User: An arginine on one of this target's helices stands right beside a patch of greasy side chains. What makes a binder suit such a site? The target is a retrotransposon gag domain-containing protein from Globisporangium ultimum, possibly just one domain of it.

Target sequence: MRVAPLKLDVSPYRGGENEPLARWFVELDAAITARQLRDPIQQVLFAMSKLAGRAKSWAYGKRLAEPHCFYDLDDFKRELKKAFEPPQSEFRARAEFLKLRQGKYDLHSYAQRARYLVSSIVDEPIDIPTQVVTFMTGLNDGPIRNQFVP

Starting design, a 68-residue minibinder: RRRRRRRRKERLIRFLLEALREVERNGRPVVYTYTDPDTGEVFTLELPVPLTSDALFESIVAFVKQVQ

Predicted complex (target, then binder):
Amino acid sequence: MRVAPLKLDVSPYRGGENEPLARWFVELDAAITARQLRDPIQQVLFAMSKLAGRAKSWAYGKRLAEPHCFYDLDDFKRELKKAFEPPQSEFRARAEFLKLRQGKYDLHSYAQRARYLVSSIVDEPIDIPTQVVTFMTGLNDGPIRNQFVP
Amino acid sequence: RRRRRRRRKERLIRFLLEALREVERNGRPVVYTYTDPDTGEVFTLELPVPLTSDALFESIVAFVKQVQ
Repeated sequence: MRVAPLKLDVSPYRGGENEPLARWFVELDAAITARQLRDPIQQVLFAMSKLAGRAKSWAYGKRLAEPHCFYDLDDFKRELKKAFEPPQSEFRARAEFLKLRQGKYDLHSYAQRARYLVSSIVDEPIDIPTQVVTFMTGLNDGPIRNQFVP
Repeated sequence: RRRRRRRRKERLIRFLLEALREVERNGRPVVYTYTDPDTGEVFTLELPVPLTSDALFESIVAFVKQVQ
């Protein structure tokens, strides 16, 4: 019944800001498949064995406080994302919106960019007053209105 | 002179925020007017109910086109 597992290595995940978690998940999934790990608990134990640094400290601390956490691989991935790599597209959209400037955009294009970014932020939507302040602050002074440019 | 341009933008923002508060309190779509204290020009802002982000940006664009 048992087949000797294929050996695929997984780089340690340390939880650094420049460590792409999605890439690590690809390595992890490939190694789990190659090793033919089908038991959810074995999958989690294997994944935890590949954590290092602050990611390892976090995971072991969480297991100590909540002995039933990480009940399967999907839960483990979800919790790891929450701790170390929140949804990048939403954070990127929020950061981009809050520093949005009209620049070379015409008014219509500027507004469409603002609408796109705001609609991309689902979990914690930006409040309407902040949308107004940010959008208006980023507007160019038009040529007719540039009476005070030196 | 950056101060005067900054103050005009701040007045426009204040006007927009006050209009948003009035729509929220009244629950009715209304037409709000802004009179530029420097030029005397009158601009209109129309805010619909319910006020979604899409509706907001459509209203703000229409308002800004008048001001620019």

Expert: That arginine is the target's Arg115, and the binder meets it with Asp54 and Glu58. The binder's first helix lies across the target's Val132 and Met136, while its second reaches Phe135 and Leu107. All structures here are models, and every effect on binding comes from calculation rather than measurement.

User: What does p.Leu17Asn + p.Asp54Ser do?

Expert: Predicted binding is weaker. Leu17, on the binder's first helix, rests against the target's Pro129, Val132 and Val133, which polar asparagine only grazes. On the second helix, Ser54 hydrogen-bonds to the target's Arg115 but cannot keep aspartate's salt bridge. Either loss could be responsible.

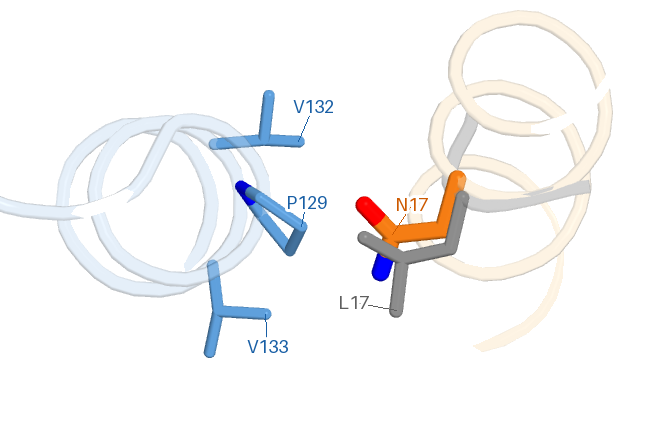
The p.Leu17Asn edit beside the target's Pro129, Val132 and Val133, with the old side chain gray, the new one orange and target residues blue. Here and below, any dashes link polar atoms that lie close in one sampled model; the description keeps to bonds found in a majority of the models.

User: And p.Arg5Tyr + p.Phe57Gln?

Expert: Computed binding goes down. The binder's Phe57 nestles among the target's Phe97, Ala114, Arg115, Val118 and Phe135. Glutamine hydrogen-bonds to the backbone of Ala111 and still touches Arg115, but gives up the hydrophobic partners, and the binder's Glu58 loses its salt bridge. Tyr5 trades a salt bridge with the target's Asp141 for a backbone hydrogen bond to Asn140. Losing the aromatic ring at 57 is a plausible cause, though it is not isolated.

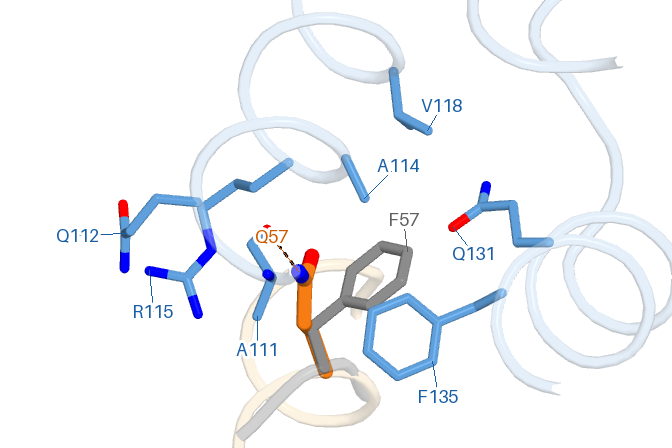
The p.Phe57Gln edit with target residues including Ala111, Arg115, Val118 and Phe135.

User: What about p.Arg5Lys + p.Leu16Tyr?

Expert: Predicted affinity is essentially unchanged, so the starting design stays. Lys5 touches the target's Asp141 without a salt bridge, and Tyr16 covers Val132 and Met136 as leucine does. Small gains and losses elsewhere on both binder helices may cancel out.

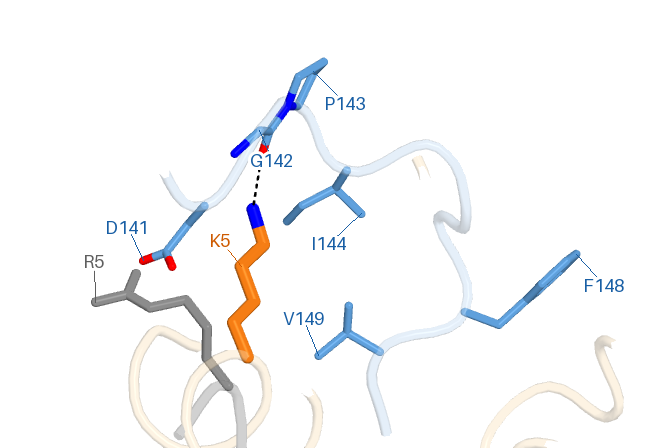
The p.Arg5Lys edit near the target's Asp141, Gly142, Pro143 and Ile144.

User: Suppose the pair is p.Arg5Lys + p.Asp54His?

Expert: Computed binding holds about level. Lys5 leaves the target's Asp141 and just brushes Gln147, while His54 hydrogen-bonds to Arg115. The binder's salt bridges from positions 5, 54 and 58 all disappear, which suggests that these charge pairs are not essential.

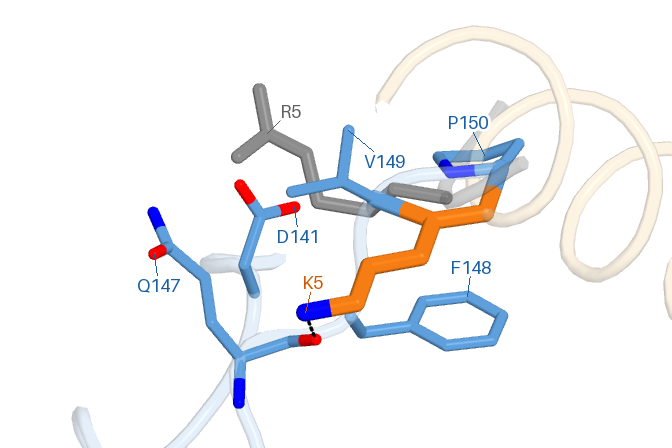
The p.Arg5Lys edit with the target's Asp141, Gln147 and Phe148.

User: How does p.Ile13Thr + p.Val61Phe fare?

Expert: The modelled interface deteriorates. Thr13 keeps isoleucine's contact with the target's Met136 and adds Val133. Phe61, on the binder's second helix, extends beyond valine's partner Leu107 to His108 and Ala111. Added contact does not explain a decline, but threonine may be too polar for its setting, or phenylalanine too bulky.

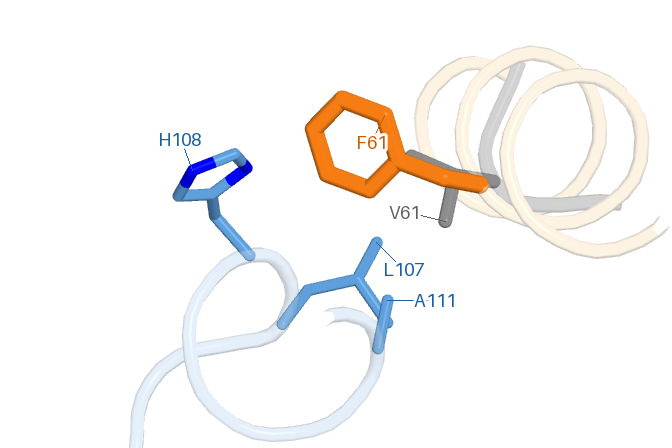
The p.Val61Phe edit beside the target's Leu107, His108 and Ala111.

User: What happens with p.Arg5Glu + p.Gln68Asn?

Expert: Predicted affinity decreases. Glu5 replaces the salt bridge to the target's Asp141 with a like charge and keeps only glancing contact. At the binder's tail, Asn68 settles against the target's Pro143, whereas glutamine skims Leu107 and Asn140. Since designs with lysine at 5 hold level without the bridge, repulsion may matter more than its loss.

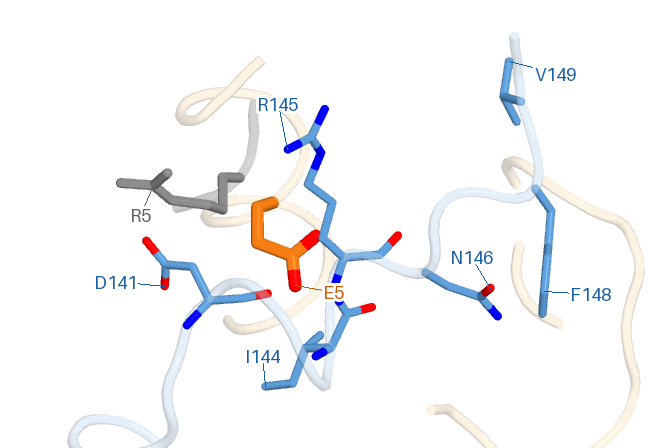
The p.Arg5Glu edit near the target's Asp141, Arg145 and Asn146.

User: And p.Ile13Thr + p.Ile60Lys?

Expert: Predicted binding is far weaker, and the binder has no reliable placement from which to read new contacts. The binder's Ile13 normally touches the target's Met136, and Ile60 touches Phe135. The other design with Thr13 suffers less, so suspicion falls on lysine, which would bring a charge into a hydrophobic spot.

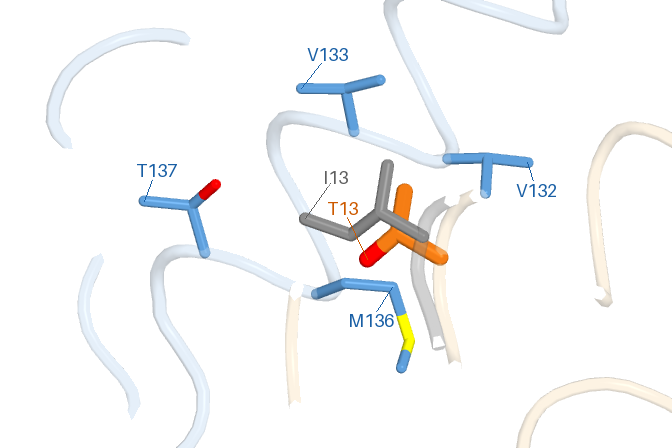
The p.Ile13Thr edit with the target's Val132, Val133, Met136 and Thr137.

User: What comes of p.Arg8Lys + p.Leu20Ser?

Expert: Predicted affinity increases, and this becomes the best design so far, with both edits carried forward. Neither side chain at binder position 8 makes lasting target contact. Leu20 leans on the target's Ile128 and Val132, which serine hardly reaches, but the binder's Glu24 now meets Ile128. A smaller residue may let this end of the first helix settle differently, although the gain cannot be assigned to one edit.

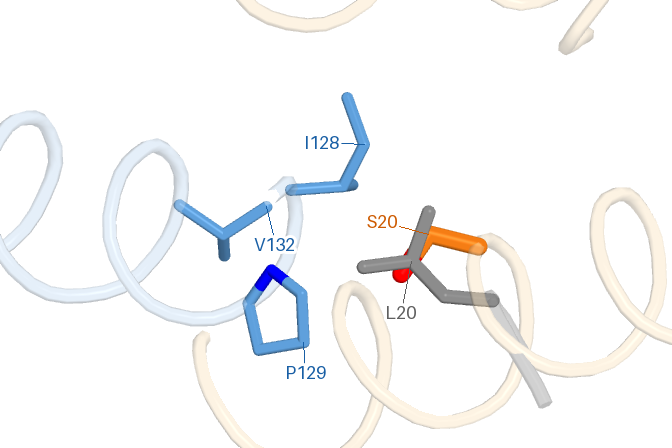
The p.Leu20Ser edit beside the target's Ile128, Pro129 and Val132.

User: From there, what does p.Leu12Phe + p.Leu56Tyr do?

Expert: Computed binding drops sharply, leaving no trustworthy model of the complex. In the best design so far, the binder's Leu12 touches the target's Ile144, and Leu56 fits against Ile128, Gln131 and Val132. Both replacements are larger, more rigid aromatics, so crowding at either position is a reasonable guess.

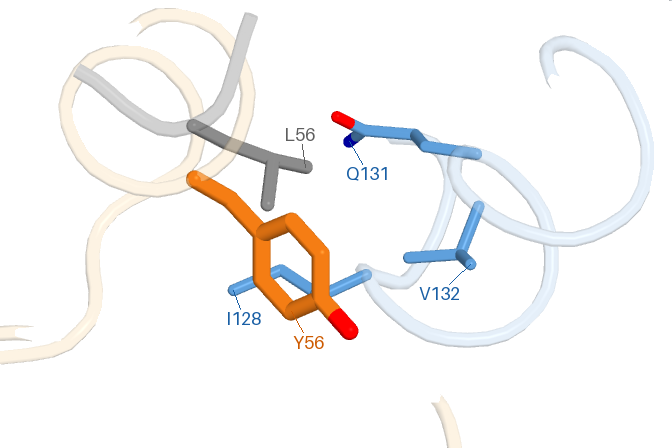
The p.Leu56Tyr edit with the target's Ile128, Gln131 and Val132.

User: How about p.Leu16Trp + p.Glu58Ala?

Expert: The result is weaker predicted binding. Trp16 keeps the target's Met136 but loses Val132, and the binder's Val64 slips off Met136 and Leu139. Ala58 cannot form glutamate's salt bridge with Arg115. Earlier designs hold level without that bridge, one of them with tyrosine at 16, so tryptophan's greater bulk is the likelier problem.

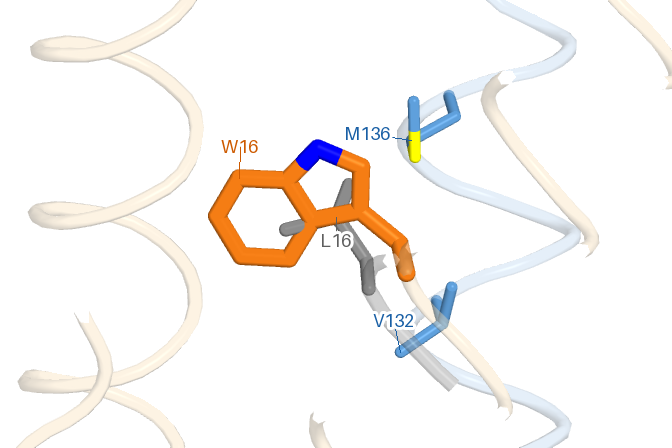
The p.Leu16Trp edit beside the target's Val132 and Met136.

User: What about p.Arg6Ala + p.Val64Ile?

Expert: The modelled interface is about as good as before, and neither edit is kept. Binder position 6 has no stable target contact either way. Ile64 retains valine's partners on the target, Leu107, Met136 and Leu139, and adds Pro143. There seems to be room for an extra carbon, but no evident reward.

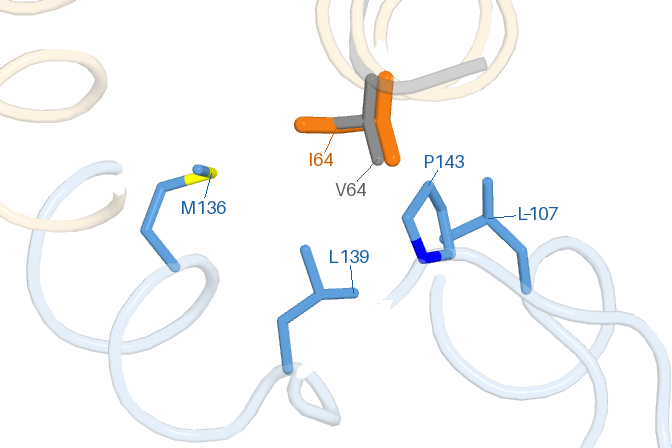
The p.Val64Ile edit among the target's Leu107, Met136, Leu139 and Pro143.

User: And p.Lys9Arg + p.Ser20Thr?

Expert: There is no clear change in predicted affinity, so the pair is set aside. The binder's Lys9 hydrogen-bonds to the backbone of the target's Met136, Thr137 and Leu139, where a helix ends and carbonyl oxygens can welcome a positive group. Arginine preserves those bonds and adds a salt bridge to Asp141, while Thr20 makes firmer contact with Ile128 than serine does. The additions bring no net benefit.

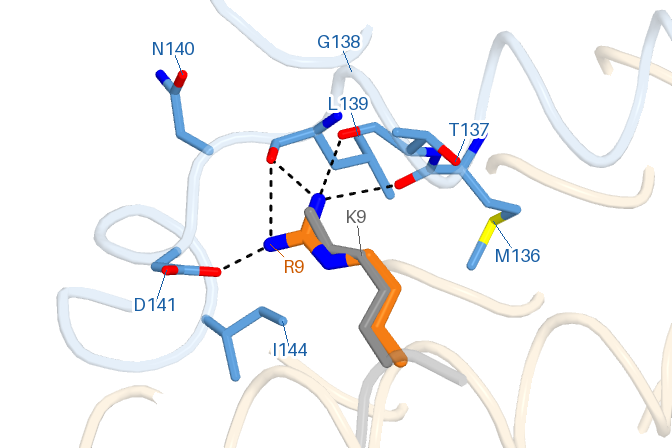
The p.Lys9Arg edit with the target's Met136, Thr137, Leu139 and Asp141.

User: What does p.Arg1Ser + p.Glu24Arg do?

Expert: Computed binding stays much the same, and the edits are not retained. The binder's first residue has no persistent target contact in either form. Arg24 lies along the target's Ile128, as glutamate does, and also reaches Pro129. Tolerating a charge reversal suggests that the side chain's length matters more here than its charge.

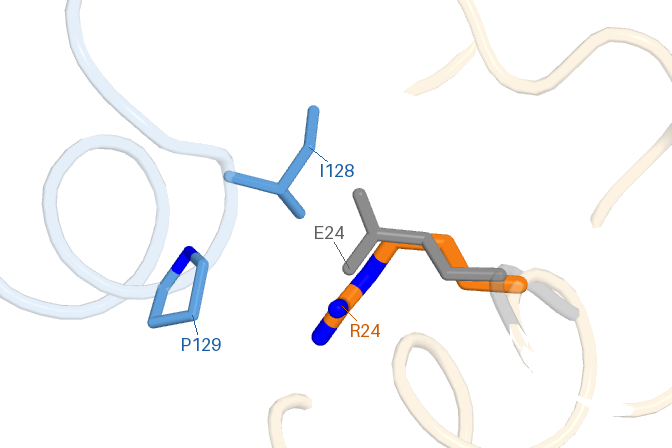
The p.Glu24Arg edit beside the target's Ile128 and Pro129.

User: How does p.Glu24Asp + p.Val61Leu turn out?

Expert: The modelled interface deteriorates badly. Aspartate, a carbon shorter than glutamate, loses the target's Ile128, which fits the idea that binder position 24 needs reach. Leu61 keeps Leu107 and adds Ala111. Both designs that enlarge Val61 decline, so crowding may contribute, but each carries another edit.

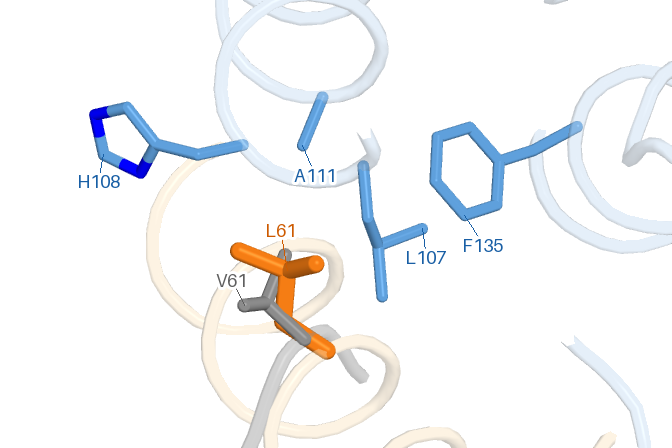
The p.Val61Leu edit with the target's Leu107, His108, Ala111 and Phe135.

User: What happens with p.Asn26Thr + p.Ile60Leu?

Expert: Computed binding goes up, so both edits join the best design so far. Binder position 26 makes no regular target contact before or after. Leu60 meets the target's Phe135 just as isoleucine does, and the binder's Lys65 eases away from Leu107. The contacts do not explain the gain. Leucine may fit better or favor the helix more, but Thr26 could also contribute.

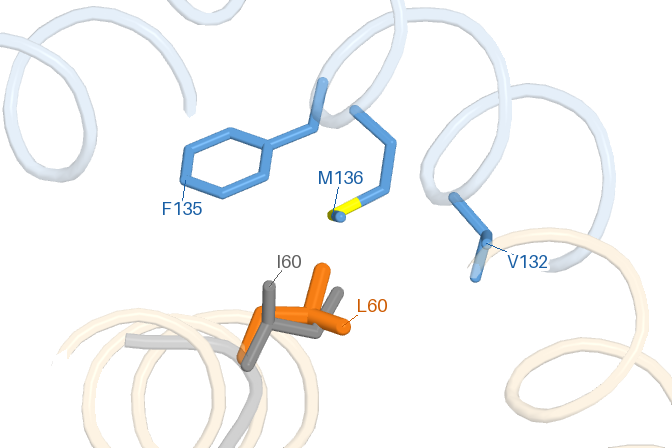
The p.Ile60Leu edit near the target's Val132, Phe135 and Met136.

User: And p.Thr33Glu + p.Lys65Arg?

Expert: Predicted binding is neither clearly stronger nor weaker, so neither edit stays. Position 33, on a binder strand, does not engage the target with either residue. Arg65 rests on the target's Leu107, which lysine only skims, but this contact seems to add little.

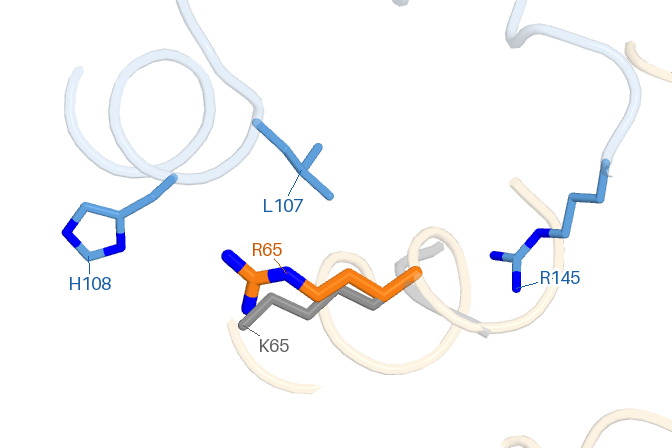
The p.Lys65Arg edit with the target's Leu107, His108 and Arg145.

User: Which design is best overall?

Expert: The one carrying p.Arg8Lys + p.Leu20Ser + p.Asn26Thr + p.Ile60Leu. Its predicted binding is far stronger than the starting design's, and its interface is modelled with confidence.

Final sequence: RRRRRRRKKERLIRFLLEASREVERTGRPVVYTYTDPDTGEVFTLELPVPLTSDALFESLVAFVKQVQ

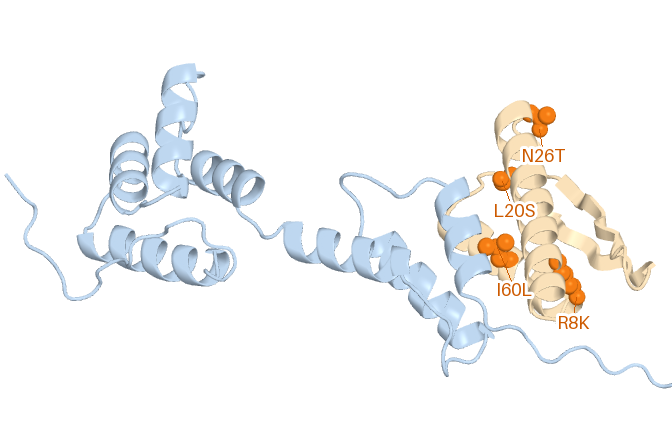
The whole final complex, with the target pale blue, the binder pale orange and side chains that differ from the start as orange spheres.

User: So what does this target want from a binder?

Expert: The predictions favor a closely fitted hydrophobic face, though paired edits leave individual contributions uncertain. On the binder's first helix, Ile13, Leu16 and Leu17 cover the target's Pro129, Val132, Val133 and Met136. On the second, Phe57 sits among Phe97, Val118 and Phe135, supported by Leu56 against Ile128 and Val132, Leu60 against Phe135, and Val61 and Val64 against Leu107.

Around that core, the models favor lysine or arginine at binder position 9 for the target's backbone, a small residue at 20 and a long one at 24. The binder's Asp54 and Glu58 complement the target's Arg115, but their salt bridges appear dispensable.

The things to avoid, as predicted, are polar residues at binder positions 13, 17 and 57, a charge at 60, and an acid at 5 near the target's Asp141. Aromatics at 12 and 56 together, tryptophan at 16 and enlargement at 61 also look risky. At this site, more contact does not reliably mean stronger predicted binding.